# Fitting a nanobody to a DUF3658 domain

The site on this DUF3658 domain-containing protein from Pseudomonadota poses a mixed chemical problem. A methionine-rich helix lies beside loops bearing aromatic and charged side chains, so a binder must cover greasy surface without stranding polar groups away from water.

Target sequence: MDEDELPDPDPTPEQMRAFQALSPADIAEMDRRLLSHASTRFRKVAYVVGMSMMEKDDRFKGIFDIFFARRVAELVKAGRLESQGDLRRMRYSEVRLPEK

Starting nanobody: QVQLQESGGGLVQAGGSLRLSCAASGSTNGIFRVGWYRQAPGKLRELVAAIWSYGNINYADSVKGRFTISRDNAKNTVYLQMNSLKAEDTAVYYCNAQLVEGDNFYDYWGQGTQVTVSS

A model of the two together, with the target as the first chain:
């Protein structure tokens, strides 16, 4: 199933412009939401992304799931999350909060 | 549990149109994304179009301008209108629903509907 599926699509230029208009405070809020839905046990990236998008406000209207997934990758790079699987496929990769 | 039933596939001449339907039944309240995927023999499955609960819509580059995804919330049905069909659109088309319920993520698939475009 997972090996039979292409990576998540790249954003369109229009989607990219919407993301590029976000403030540093918006980026910090995306990260806060993502971290709040992670735990010390591995969870699907798609779960963490979906929960972050479903929070009850319009703050990220027009911001697509791929941008949340890209923030997950940045959090992994920063050591704030640990990952397994291919992060280019959010339905087939997982993240967790690091333990000490 | 959610069941997804696709319909509307078939044989069509190049340049023609088809409309696919994905009817969702069961415990549908947590669905946040419905997507259409397609897979041709020997190829990887690819996202064709997706619609989120907030109304955001995404298309694969290969179908943009030709395909339109839409939703009828009263019928719990998502549609894919496929216009200007090409031979390379031939595939099995699958409906996919992503939903969260409590602390759980669920990823449901339909059985697929065949679309065959003859030249």

All structures and binding outcomes here are computed predictions, not measurements. Numbering runs sequentially along each chain, without an antibody scheme. Each variant is built on and compared with the reference, the best design so far.

## 1. W52N + G102W

All told, the W52N + G102W variant is predicted to bind more weakly. In the reference, CDR2 Trp52 rests against target Phe64 and Asp65, while CDR3 Gly102 grazes target Tyr47. The variant cannot be placed reliably, so either the lost ring or the added bulk could be responsible.

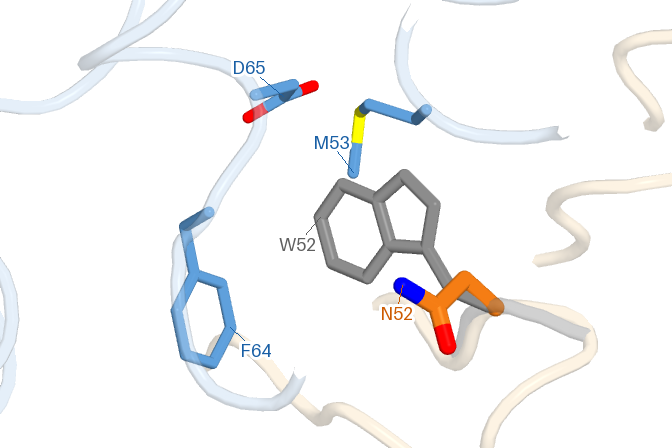
W52N, overlaid on the reference pose, near target Met53, Phe64 and Asp65, with the old side chain gray, the new orange and target residues blue. Each close-up shows one of several predicted models, with close polar atoms joined by dashes; only those that persist from model to model count as bonds in the text.

## 2. W52N + N56W

Carrying W52N + N56W, the modelled complex appears less stable than the reference. Both original CDR2 residues contact target Phe64, and the variant has no dependable pose. The two losses share W52N, suggesting that a small amide replaces this ring poorly.

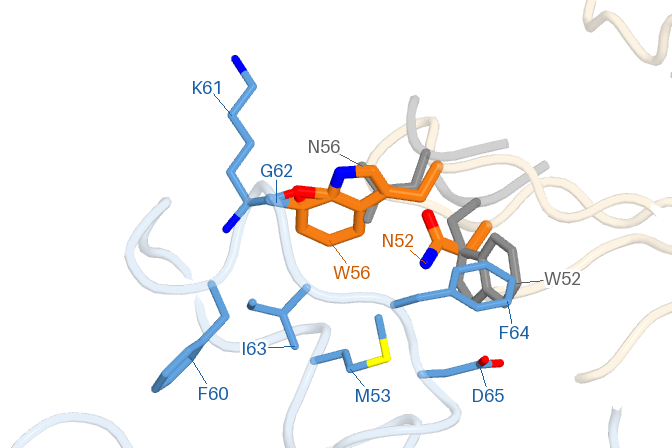
W52N and N56W beside target Met53 and Phe60 through Asp65.

## 3. W52Y + F105Y

W52Y + F105Y improves predicted binding and becomes the reference. Binder Tyr52 trades target Phe64 for Met53 and adds a hydrogen bond to target Asp65, a natural partner for its hydroxyl. In CDR3, Tyr105 keeps target Ala46 and Tyr47 and also reaches Lys44. Binder Asn56 loses its packing against target Phe64. Either new tyrosine could supply the gain.

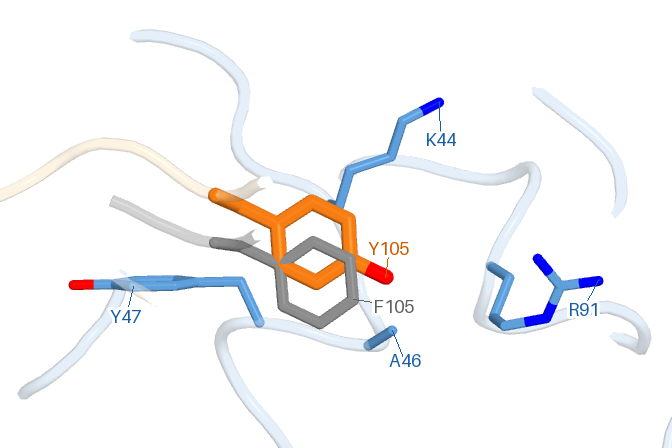
F105Y beside target Lys44, Ala46 and Tyr47.

## 4. R33A + Y54L + N58D

For R33A + Y54L + N58D, the predicted effect is unfavorable. Trimming CDR1 Arg33 removes a salt bridge to target Asp65, though it also removes a positive charge near target Arg91. In CDR2, Leu54 only skims the surface where tyrosine covered target Met53 and Met54, while Asp58 retains target Gln15 and Phe64. The missing salt bridge is a plausible cost.

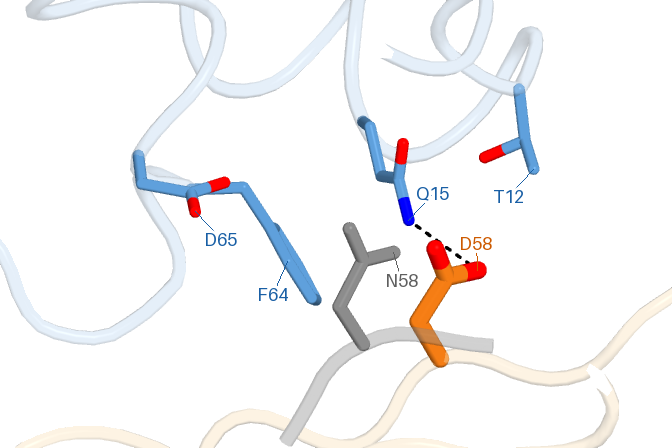
N58D beside target Gln15, Phe64 and Asp65.

## 5. F32Y + Y105L

The computed verdict on F32Y + Y105L is a greatly impaired binder. In the reference, CDR1 Phe32 lies on target Gly50 and Met54, and binder Tyr105 spans target Lys44, Ala46 and Tyr47. With no trustworthy pose, the added hydroxyl and the lost ring both remain suspects.

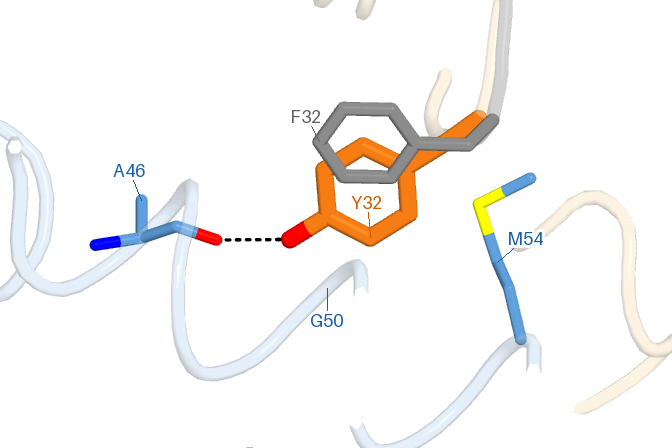
F32Y beside target Ala46, Gly50 and Met54.

## 6. D103S + D107A

D103S + D107A renders the modelled binder far less sticky toward the target. In CDR3, Asp103 only brushes target Arg43 and Tyr47, whereas Asp107 forms a salt bridge with target Arg91. Losing that pair seems the likelier cause, although the variant's placement is uncertain.

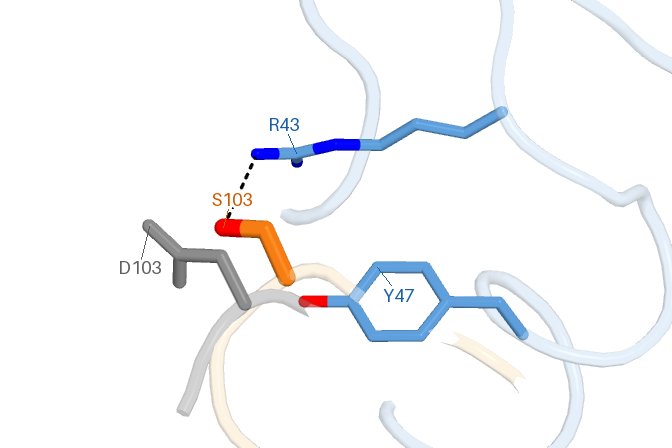
D103S beside target Arg43 and Tyr47.

## 7. Y52H + Y105I

Overall, the Y52H + Y105I variant is expected to bind much more weakly. It replaces one tyrosine bonded to target Asp65 and another lying against target Lys44, Ala46 and Tyr47. No reliable structure emerges to show which matters more.

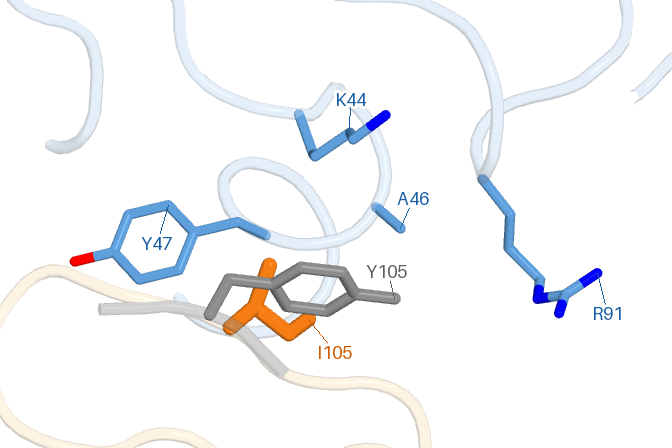
Y105I near target Lys44, Ala46 and Tyr47.

## 8. S53T + Y54H + Y105I

With S53T + Y54H + Y105I, the predicted complex appears far less stable. Binder Thr53, like the serine, hardly meets target Met54, and binder His54 keeps target Met53 but loses Met54. Binder Ile105 touches the same residues as the tyrosine, so the contacts do little to explain so large a drop. A branched chain may fit there less well than a flat ring.

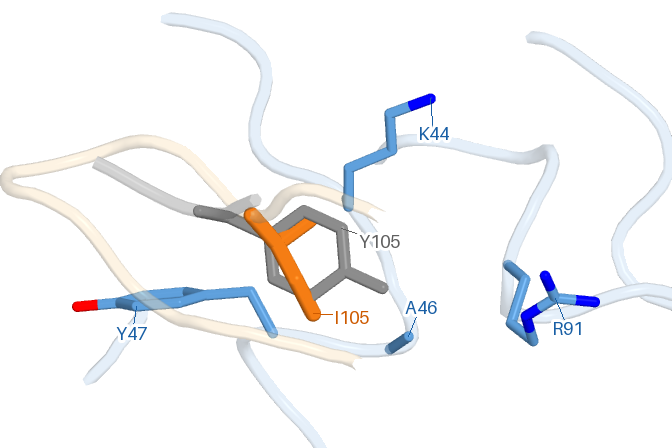
Y105I with target Lys44, Ala46, Tyr47 and Arg91.

## 9. F32Y + Y52L + Q98G

F32Y + Y52L + Q98G impairs predicted binding. Binder Tyr32 preserves the contacts with target Gly50 and Met54. Binder Leu52 reaches target Met53 and Phe64 but cannot hydrogen-bond to Asp65, and glycine at CDR3 position 98 gives up packing against target Arg91. Those two losses plausibly account for the decline.

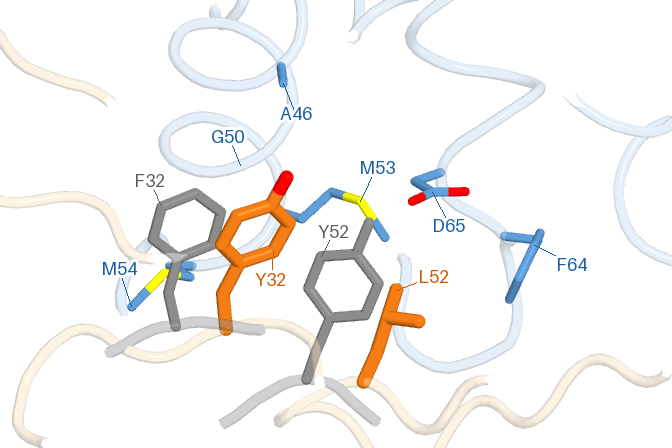
F32Y and Y52L among target Gly50, Met53, Met54, Phe64 and Asp65.

## 10. I57F + V100I

For I57F + V100I, the prediction is essentially no effect. CDR2 Phe57 stays at the fringe, near target Gln15 and Phe64. CDR3 Ile100 keeps target Tyr47 and adds Met51, while binder Tyr52 slips off target Met53. These changes may offset each other, and neither edit is kept.

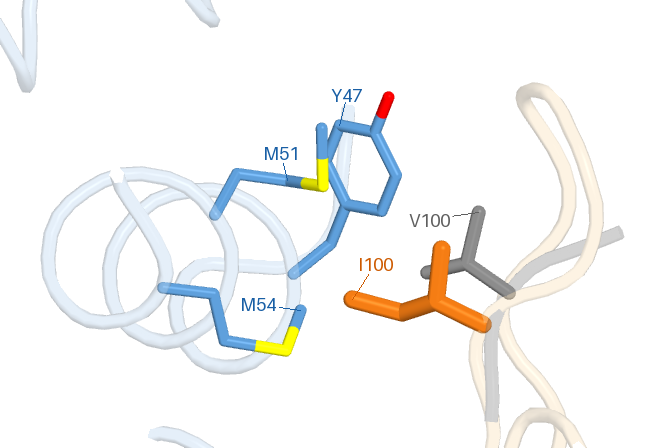
V100I beside target Tyr47, Met51 and Met54.

## 11. Y54L + N56S

The computed verdict on Y54L + N56S is a roughly equivalent binder, so the reference stands. Binder Leu54 holds target Met54 but releases Met53. Binder Ser56 loses the asparagine's hydrogen bond to the backbone of target Ile63. This part of CDR2 appears to tolerate smaller side chains.

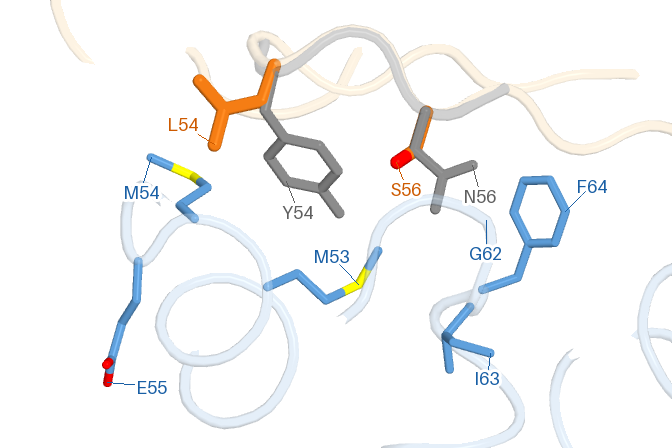
Y54L and N56S near target Met53, Met54 and Ile63.

## 12. Y52H + Y54F

Y52H + Y54F leaves the modelled binder about as sticky as before and is not retained. Binder His52 reproduces the packing on target Met53 and the hydrogen bond to Asp65, while binder Phe54 keeps only target Met53. Since histidine is tolerated here, suspicion for the loss in variant 7 falls on Y105I.

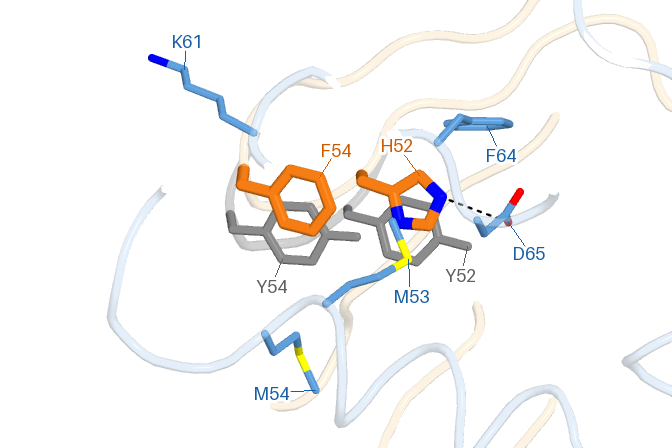
Y52H and Y54F near target Met53, Met54 and Asp65.

## 13. Y52K + Y54F + Q98V

All told, the Y52K + Y54F + Q98V variant is predicted to bind far more weakly. It has no credible pose. Y54F was tolerated in variant 12, which points toward the other edits: a flexible lysine replaces the ring against target Met53 and Asp65, and a short, nonpolar valine replaces the glutamine against target Arg91.

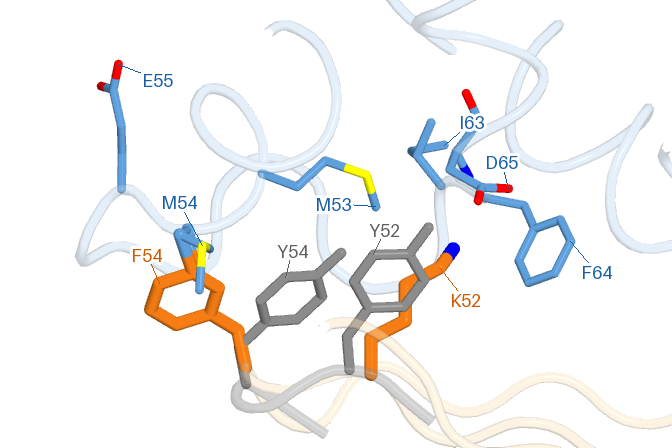
Y52K and Y54F near target Met53, Met54, Phe64 and Asp65.

## 14. F32I + S53I + Q98D

Carrying F32I + S53I + Q98D, the computed complex appears less stable. Binder Asp98 gains a salt bridge with target Arg91, but binder Ile32 loses target Gly50, and binder Ile53 makes no lasting contact. Glycine leaves a shallow spot on a helix that a ring can cover, so vacating it may outweigh the new charge pair.

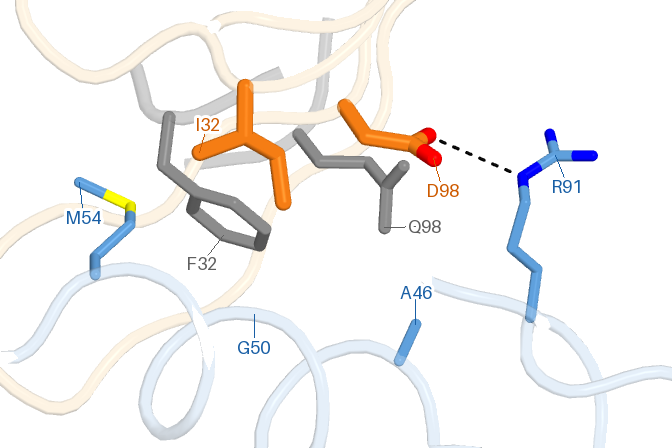
F32I and Q98D with target Gly50, Met54 and Arg91.

## 15. Y54L + N104E

Y54L + N104E improves predicted binding, and both edits carry forward. Binder Leu54 keeps target Met54 and drops Met53, while CDR3 position 104 has no stable contact before or after. Elsewhere, binder Phe32 gains target Met51, and binder Asn58 hydrogen-bonds to target Asp65. Y54L also appears in a neutral variant and a weaker one, and the edited residues' contacts do not explain this gain.

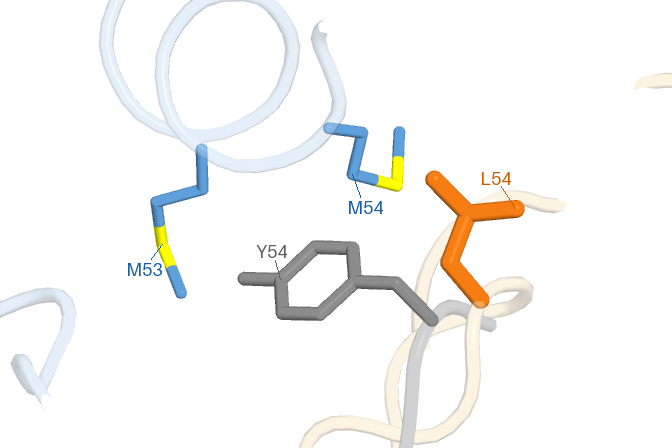
Y54L beside target Met53 and Met54.

## 16. T28I + F32W + Q98E

For T28I + F32W + Q98E, the predicted effect is strongly favorable, making this the reference. Where binder Phe32 touched target Met51 and Met54, the broader tryptophan spans Gly50, Met53, Met54 and Asp65. Binder Glu98 keeps the glutamine's packing on target Arg91 and adds a salt bridge. CDR1 position 28 remains out of steady contact.

The pose also shifts: framework Arg45 pairs with target Glu3, while framework Tyr37 loses target Glu5 and Arg91. Wider coverage and charge pairing probably both help, though no edit is tested alone.

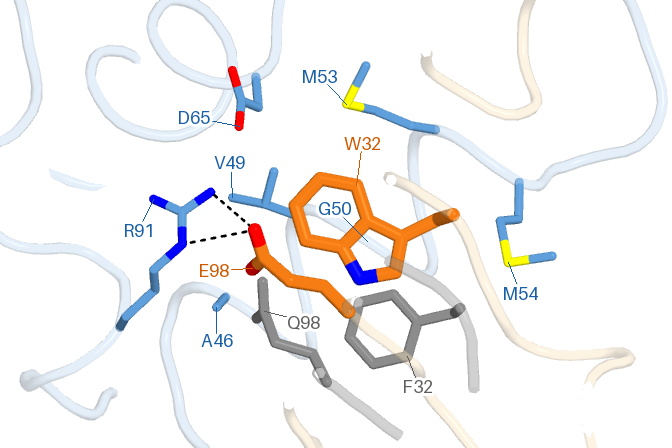
F32W and Q98E with target Gly50, Met53, Met54, Asp65 and Arg91.

## 17. E98W + V100W

The computed verdict on E98W + V100W is a severely impaired binder. The edits remove the charge paired with target Arg91 and enlarge the valine nestled against target Tyr47, Gly50 and Met51. Crowding may compound the lost salt bridge, but the pose is too uncertain to tell.

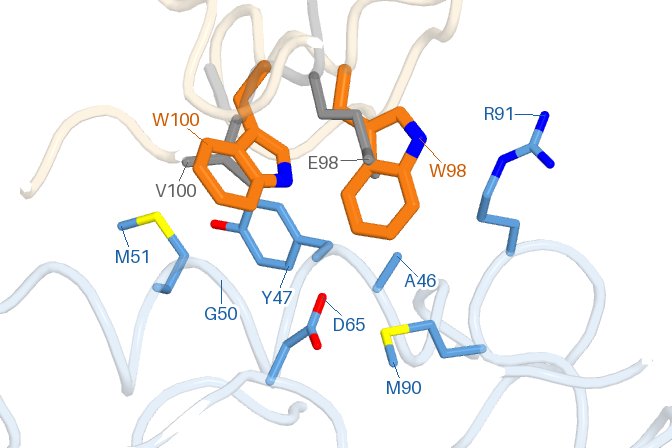
E98W and V100W near target Tyr47, Gly50, Met51 and Arg91.

## 18. G30Q + Y52W + V100G

G30Q + Y52W + V100G makes the modelled binder much less sticky. CDR1 Gln30 finds no steady partner, binder Trp52 lacks the hydrogen bond to target Asp65, and binder Gly100 abandons the valine's patch on the helix. As the pose moves, binder Trp32 loses target Met53 and Asp65, so the damage may be spread across several positions.

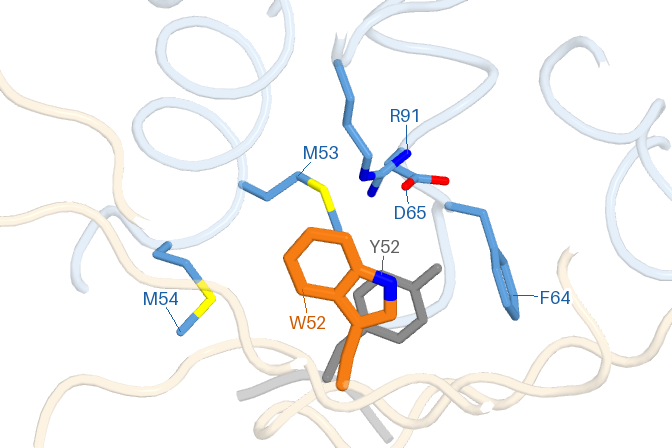
Y52W beside target Met53, Phe64 and Asp65.

## 19. L54Y + V100W + G102Y

Overall, the L54Y + V100W + G102Y variant is expected to bind far more weakly. Binder Tyr54 leaves target Phe60 and Lys61 for Met53, binder Trp100 loses target Met51, and binder Tyr102 forfeits the glycine's backbone hydrogen bond to target Tyr47. The pose shifts, suggesting that CDR3 cannot seat this much bulk in its previous position.

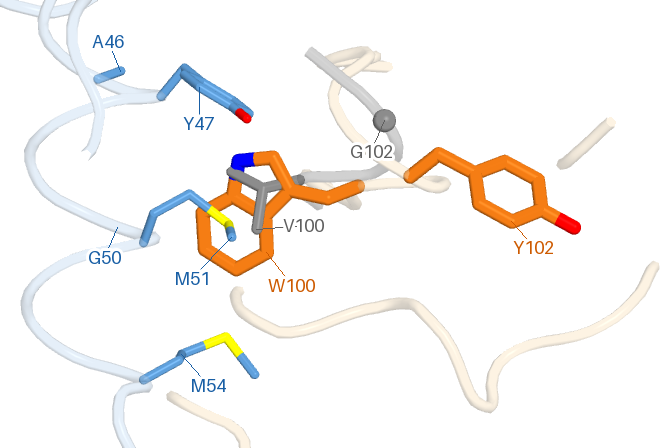
V100W and G102Y near target Tyr47, Gly50 and Met51.

## The resulting design and what the target wants

The best design is variant 16, predicted to bind far better than the start, with a confidently modelled interface. It carries T28I + F32W + W52Y + Y54L + Q98E + N104E + F105Y.

Final sequence: QVQLQESGGGLVQAGGSLRLSCAASGSINGIWRVGWYRQAPGKLRELVAAIYSLGNINYADSVKGRFTISRDNAKNTVYLQMNSLKAEDTAVYYCNAELVEGDEYYDYWGQGTQVTVSS

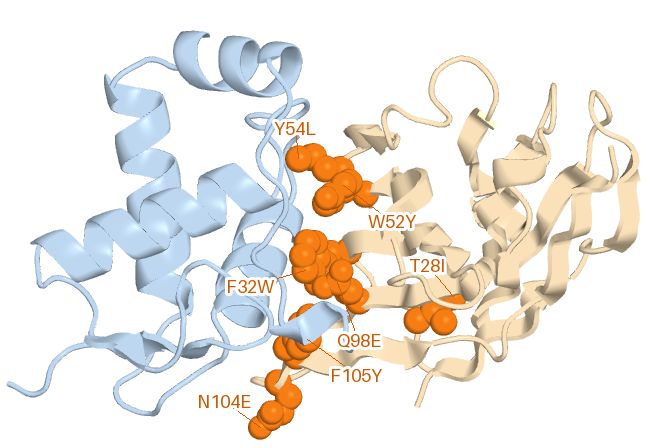
The whole final complex, with the target pale blue, the binder pale orange and side chains that differ from the start as orange spheres.

Because every variant combines edits, preferences at single positions are inferences. Along the target helix, the predictions favor a broad aromatic at binder position 32 over target Gly50, Met53 and Met54. They also favor valine or isoleucine at binder position 100 and a ring at 105, both against target Tyr47.

The target's charges call for matching partners. Its Asp65 is served by binder Arg33 and a hydrogen-bonding ring at 52, either tyrosine or histidine. Its Arg91 is served by binder Glu98, which both packs and pairs with it. Binder positions 54, 56 and 57 appear more forgiving.

The predictions disfavor variants with asparagine or lysine at binder position 52, an aliphatic residue at 105, glycine or tryptophan at 100, or a bulky ring in place of Gly102. They also argue against removing binder Arg33 or Asp107, or leaving position 98 without a polar side chain.